The target was a LexA DNA binding domain-containing protein from Prevotella sp. tf2-5, and the sequence used may be a single domain of it. The binder was a 93-residue minibinder. All complexes were modeled, and all binding outcomes were predicted from them rather than measured.

Target sequence: MSSFAINYSVDEKNDTFQDLMTRLTAKQKALLLALAHSEKDVQPTSGQFIRKYHLTSASAVQRSLSALQEKDIVTSNNGQYFIYDYFLYYWLKQQ

Starting binder: SKKREFEQLVFEFAKFGRKMIIKGPENMTEEERKEAKRILKKVLKGKEEMKNDPKYGKIAKMMEDILELLLKGEINAKEIDEKLEAVVKLFMQ

Structure prediction before any mutation:
Amino acid sequence: MSSFAINYSVDEKNDTFQDLMTRLTAKQKALLLALAHSEKDVQPTSGQFIRKYHLTSASAVQRSLSALQEKDIVTSNNGQYFIYDYFLYYWLKQQ
Amino acid sequence: SKKREFEQLVFEFAKFGRKMIIKGPENMTEEERKEAKRILKKVLKGKEEMKNDPKYGKIAKMMEDILELLLKGEINAKEIDEKLEAVVKLFMQ
Repeated sequence: MSSFAINYSVDEKNDTFQDLMTRLTAKQKALLLALAHSEKDVQPTSGQFIRKYHLTSASAVQRSLSALQEKDIVTSNNGQYFIYDYFLYYWLKQQ
Repeated sequence: SKKREFEQLVFEFAKFGRKMIIKGPENMTEEERKEAKRILKKVLKGKEEMKNDPKYGKIAKMMEDILELLLKGEINAKEIDEKLEAVVKLFMQ
């Protein structure tokens, strides 16, 4: 995502982000949306988070987190997970 | 155009601000401090260029305020996050 440089207008960001979503699995999309809508400091593998966002299991969440990190969509710092691109993060919150 | 150039500056600003949110502004390196100063210079130029655009003029002022607080060491990651969200919300309207 960070190397996915866009010099287009603000309107073209929506198409870019929709295209990104088509390249993710259903579980990856669900986790990404959950991260965008969750409070700060929440652990995505916790039972509370999994139940709140109707995810499947801690192991499935961990695999999806790893995949999103490999794609540079999600990064971690001090045990917390962040959507790296703030415009993507903001756009996801509106979904 | 100056408007397109300003929009790219907002993207550059937001990328930098996100980095400070993730790592914590208290952990800013000297190279990152220089980057913040360079971005602030661009923001001040953009503020003058966009002074007659109510939306982009306001965004320029907001970015200036965030960068000044950051360089003074007077803002934490949570505060940057809240203020950056306000910038992005206005910009995306």

The site centered on a target helix bearing Y86, F87, Y90 and K93. It extended to a second helix carrying V10 and K13, strand residues N77, F82 and I83, and loop residues K40 and Y84. The binder faced it with helices 1 and 4. Each trial was compared with the parent sequence, the best design at that point, and every swap was in the binder.

## Trial 1: E85D/F91I

The first trial tested E85D/F91I. The predicted outcome was a loss of affinity. In helix 4, E85 had rested against target Y86 and Y90 and formed a salt bridge with target K93. The shorter aspartate kept only the bridge, while I91 retained target F87 but lost V10. Either reduction in packing could have contributed, and neither swap was kept.

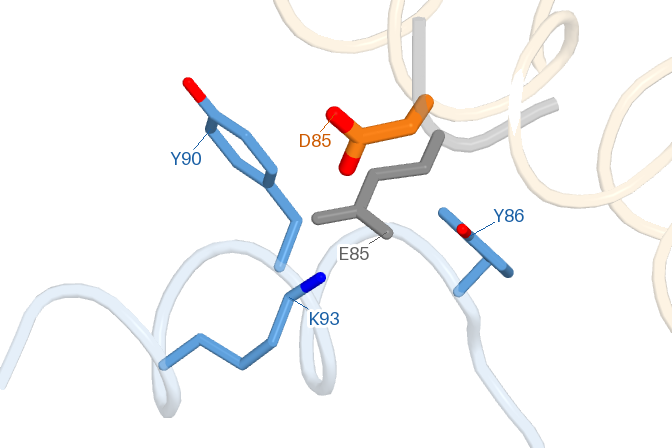
E85D beside target Y86, Y90 and K93, with the old side chain in gray, the new one in orange and target residues in blue. Here and below, any dashes link polar atoms that lie close in one sampled model; a bond that most other predictions lack is treated as absent in the text.

## Trial 2: R4N/E85Q

In the models, R4N/E85Q appeared to compromise binding. R4, in helix 1, had only grazed target N7 and Y8, and asparagine made no stable contact. The uncharged Q85 stayed against target Y86 but lost Y90 and the K93 salt bridge. That seemed the more substantial change, although this trial could not separate the swaps. The parent sequence was retained.

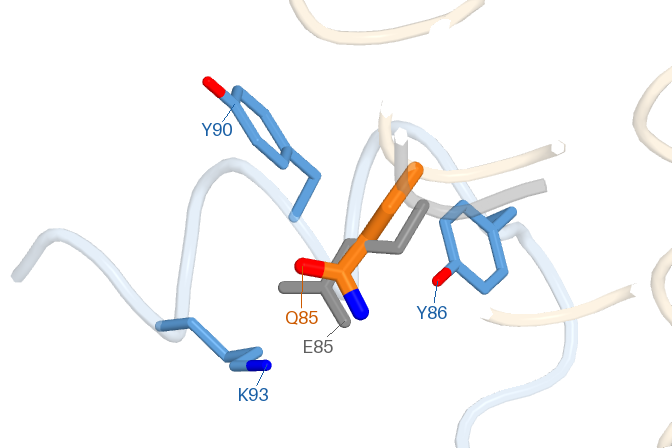
E85Q with target Y86, Y90 and K93.

## Trial 3: R4W/K89L

For binding to the target, R4W/K89L was predicted to be highly detrimental. In the parent sequence, R4 lay at the edge of the interface and K89, in helix 4, leaned on target Y90. Both swaps replaced a surface charge with a hydrophobic group. The variant could not be placed reliably on the target, so its contacts offered no explanation, and it was dropped.

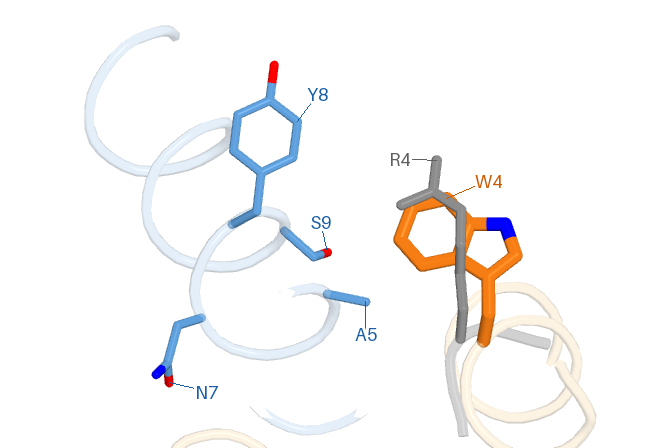
R4W near target A5, N7, Y8 and S9.

## Trial 4: V88I

The next swap was V88I, for which the prediction was a loss of affinity. V88, in helix 4, had nestled among target Y86, F87 and Y90. Isoleucine contacted only F87, although binder K15 gained contact with target Y84. The aromatic cluster may have had too little room for an extra methylene group. Valine stayed.

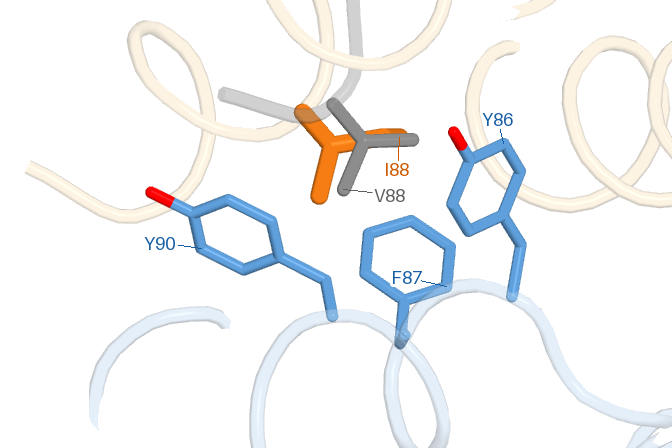
V88I among target Y86, F87 and Y90.

## Trial 5: A14I

According to the models, A14I appeared to be neutral. A14, in helix 1, had touched target F87, and isoleucine reached Y86 as well. Binder E85 meanwhile lost its contact with Y86, so the gain and loss may have canceled. The parent sequence was unchanged.

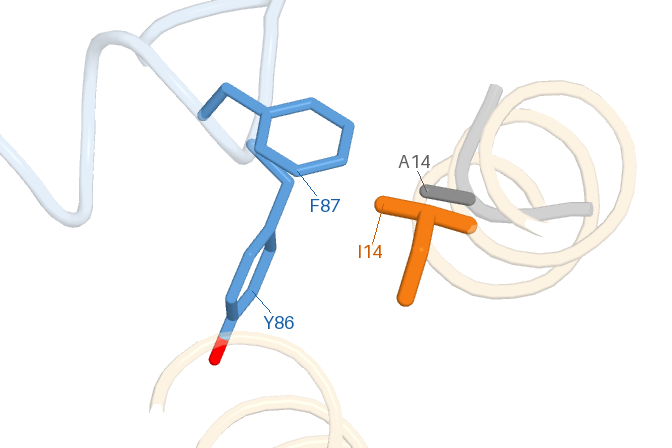
A14I with target Y86 and F87.

## Trial 6: E85Q

For target binding, E85Q alone was predicted to be detrimental. Glutamine lay against target Y86 and hydrogen-bonded to it, but gave up Y90 and the K93 salt bridge. Binder I21 also lost contact with Y86. With trial 1, this suggested that position 85 benefited from both the charge and the length of glutamate, which was retained.

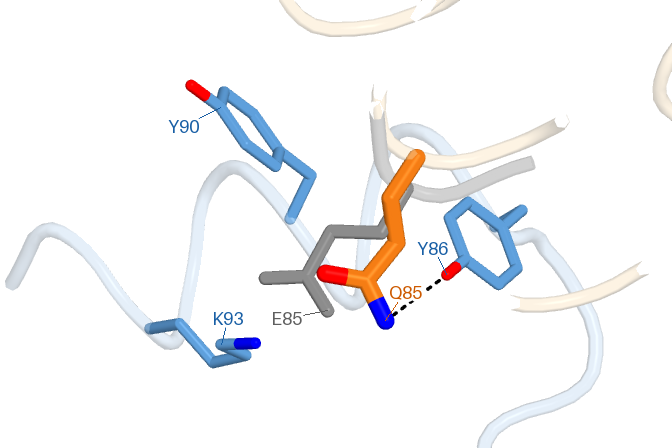
E85Q alongside target Y86, Y90 and K93.

## Trial 7: F91M

This trial tested F91M. The predicted outcome was a large gain of affinity. The phenylalanine in helix 4 had pressed against target V10 and F87, whereas methionine only brushed them. New contacts appeared elsewhere, with binder E7 and F11 meeting target V10 and binder D81 packing against target Y86. Removing the rigid ring may have let the rest of the binder settle more closely. F91M entered the parent sequence.

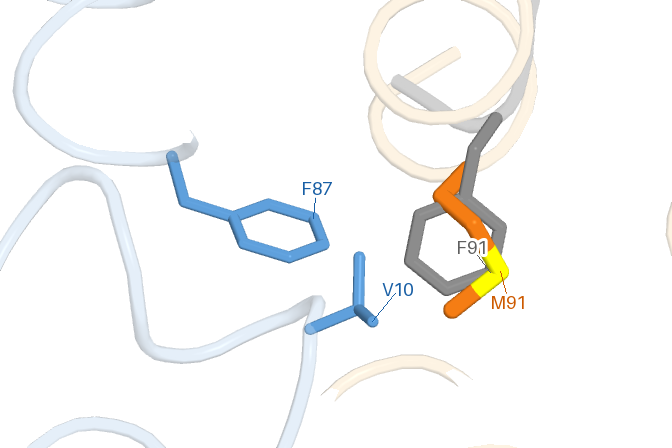
F91M with target V10 and F87.

## Trial 8: K89M

In the models, K89M appeared to weaken binding. Both lysine and methionine lay against target Y90, so the contacts did not explain the difference. Lysine's charge may have been useful beside the aromatic ring or on the exposed helix surface. K89 was kept.

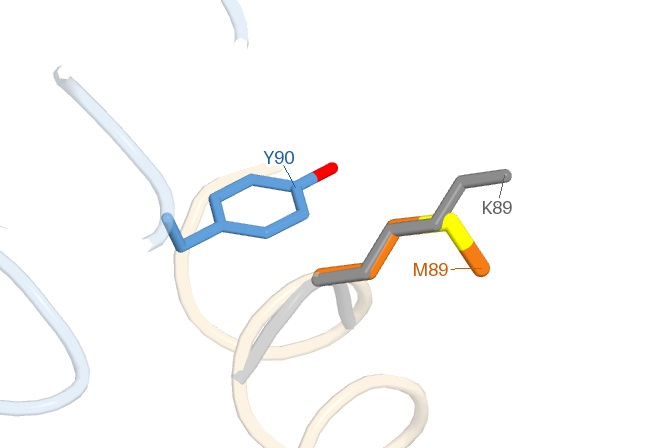
K89M beside target Y90.

## Trial 9: R18E

For binding to the target, R18E was predicted to be beneficial. R18, in helix 1, had hydrogen-bonded to the backbone of target I83 and rested on Y86. Glutamate packed against target Y84 and Y86 and bonded to the Y86 backbone instead, while binder M92 lost a contact with target K13. A shorter polar side chain may have fitted this stretch of exposed backbone better. R18E was carried forward.

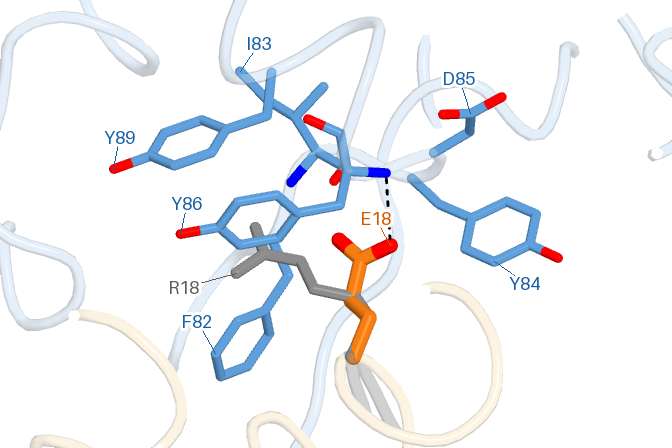
R18E beside target residues F82 through Y86 and Y89.

## Trial 10: E18W

The swap here was E18W, and the prediction was a loss of affinity. Tryptophan reached target K40, F82, Y86 and Y89, and traded the Y86 backbone hydrogen bond for bonds to the I83 and Y84 backbone. Binder I21 gained target K40, and M92 regained K13. However, binder I21 and E85 both lost target Y86, and I22 lost its backbone hydrogen bond to target N77. The bulky ring probably made its contacts at its neighbors' expense. E18 remained.

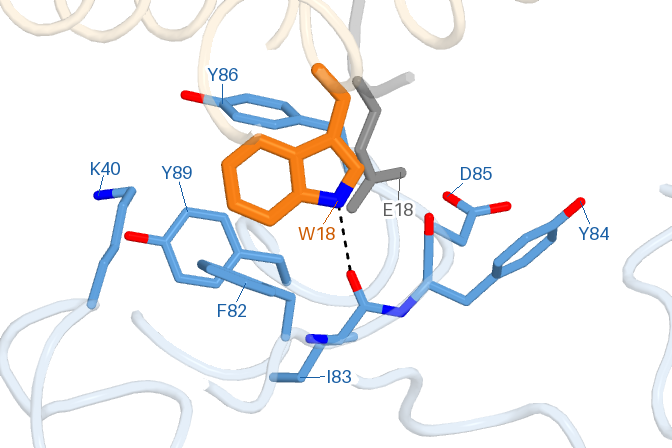
E18W with target K40, F82 through Y86, and Y89.

## Trial 11: E18L/I22K

According to the models, E18L/I22K appeared to compromise binding severely. Leucine preserved the packing against target Y84 and Y86, but its side chain could not hydrogen-bond. Further along helix 1, K22 still met target N77 and F82 but lacked the backbone bond that I22 had made to N77. Binder V10 gained target F87, and binder F11 lost target K13. The missing hydrogen bonds were a plausible cause, but neither swap was isolated, and both were discarded.

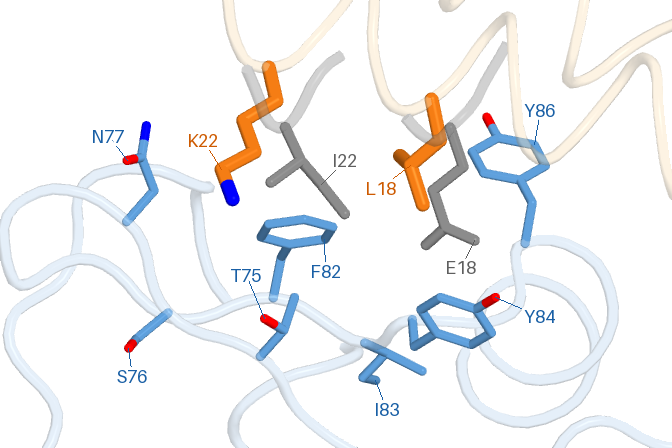
E18L/I22K with target N77, F82, I83, Y84 and Y86.

## Trial 12: E7G/K89L

For target binding, E7G/K89L was predicted to be strongly detrimental. E7, in helix 1, had lightly touched target S9 and V10, and K89 had lain on target Y90. No dependable binding arrangement emerged for the variant. Glycine tends to destabilize helices, while K89L had also been present in trial 3, so either swap could have been responsible. The parent sequence stood.

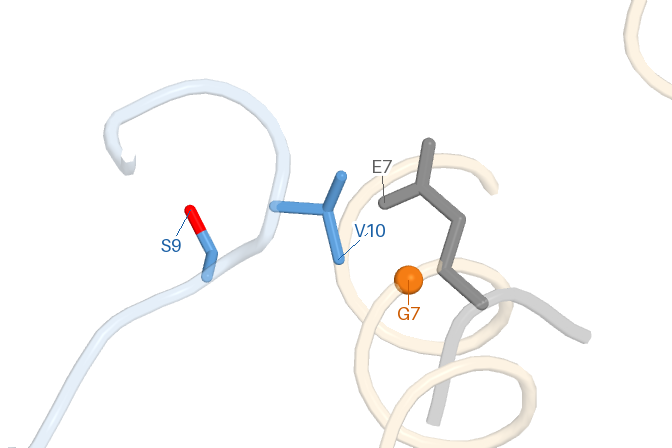
E7G near target S9 and V10.

## Trial 13: E18K/K23V

This trial combined E18K/K23V. The predicted outcome was a loss of affinity. K18 contacted target F82 and Y86 but lost Y84 and the backbone hydrogen bond. Position 23, in helix 1, skimmed target N77 before and after the swap, and binder M91 gained firmer contact with target F87. The lost hydrogen bond was a likely factor, though an effect of K23V could not be excluded. Neither swap was adopted.

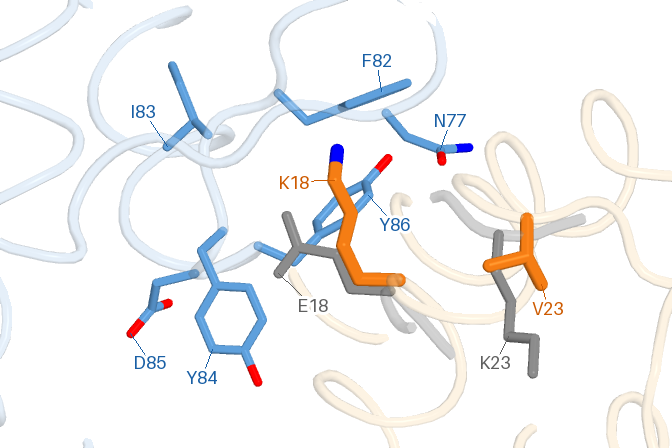
E18K/K23V with target N77 and F82 through Y86.

## Trial 14: F11E/E18N

In the models, F11E/E18N appeared to boost binding. In helix 1, E11 preserved the contacts of F11 with target K13 and F87 and added a salt bridge to K13. N18 stayed against target Y86 and hydrogen-bonded to the backbone of I83 and Y84 in place of Y86, a role suited to its compact amide. Either swap or both could have produced the gain, and the pair joined the parent sequence.

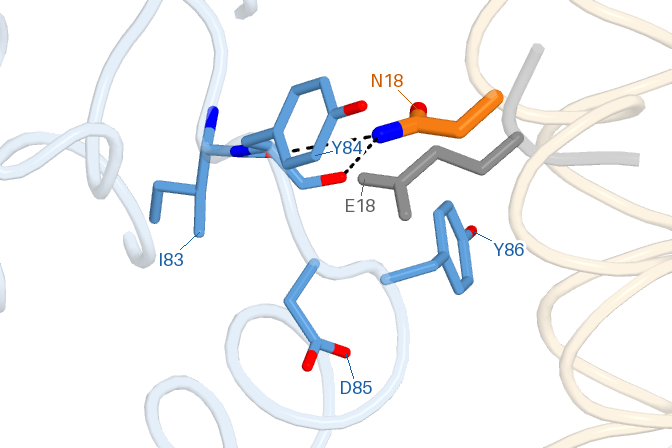
E18N with target I83, Y84, D85 and Y86.

## Trial 15: K15E

For binding to the target, K15E was predicted to be neutral. K15, in helix 1, had rested on target Y84, and glutamate hydrogen-bonded to that tyrosine instead. The two interactions seemed to be of similar value despite the reversed charge. K15 was retained.

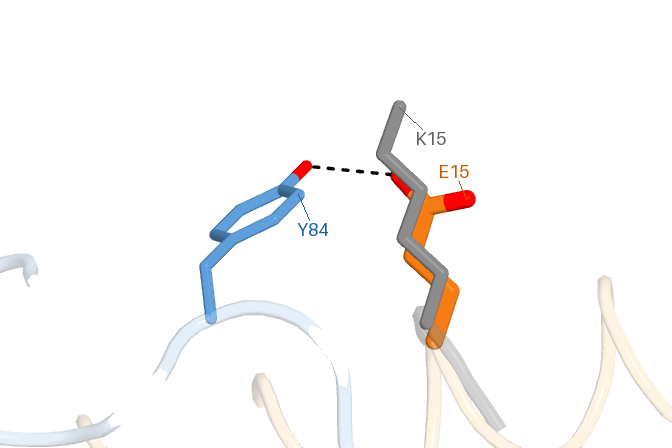
K15E beside target Y84.

## Trial 16: M91L

The swap tested was M91L, and the prediction was essentially no change in affinity. M91 had made only glancing contact with target S9, V10 and F87, while leucine packed against F87 alone. The firmer contact brought no clear advantage, suggesting that either aliphatic side chain could be accommodated. M91 stayed.

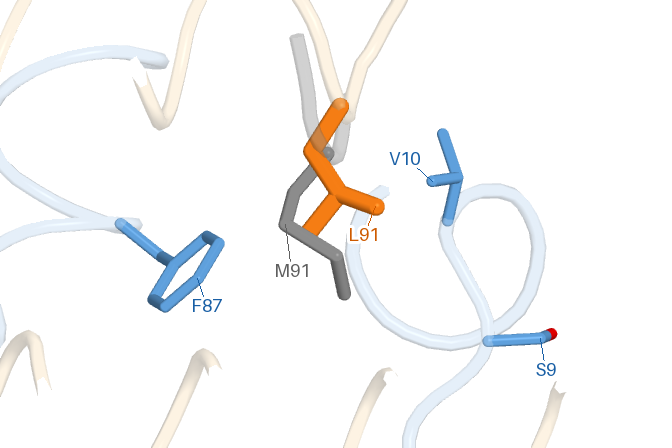
M91L with target S9, V10 and F87.

## Final design

The best design carried F11E/R18N/F91M relative to the start. It was predicted to bind far better than the starting binder, and its interface was modeled with confidence.

Final binder: SKKREFEQLVEEFAKFGNKMIIKGPENMTEEERKEAKRILKKVLKGKEEMKNDPKYGKIAKMMEDILELLLKGEINAKEIDEKLEAVVKLMMQ

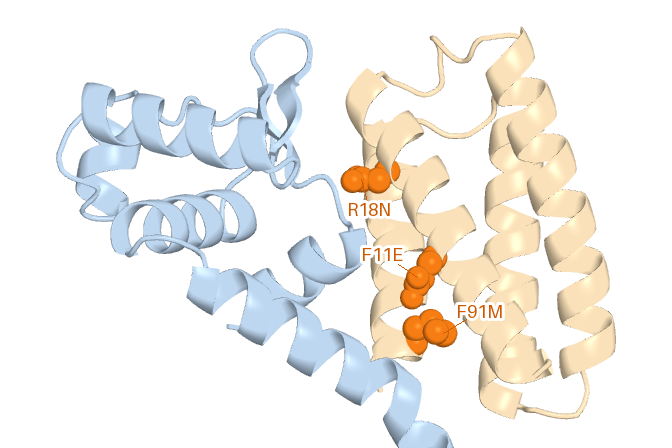
The final complex, with the target in pale blue, the binder in pale orange and side chains that differ from the start as orange spheres.

## What the predictions favored

The predictions favored close nonpolar packing around target Y86, F87 and Y90, supplied by binder A14, I21, L84, V88 and M92. Size mattered: valine was preferred to isoleucine at 88, whereas position 14 tolerated isoleucine. At 91, methionine was much preferred to phenylalanine, and leucine served about equally well.

Around this core, the favored design paired acidic side chains with target lysines: E11 with K13, D81 with K40 and E85 with K93. Only the last was probed by a lone swap, which favored glutamate over glutamine. Position 18 did best with a modestly sized polar residue, glutamate or asparagine, bonded to the target backbone between I83 and Y86. Nearby, binder I22 lay against target F82 and bonded to N77 through its backbone, while position 15 accepted either charge.

The predictions argued against extra bulk at 88, tryptophan at 18, removing the charge at 85, and hydrophobic replacements for K89. Added contacts at one position were not enough, particularly when neighboring residues lost theirs.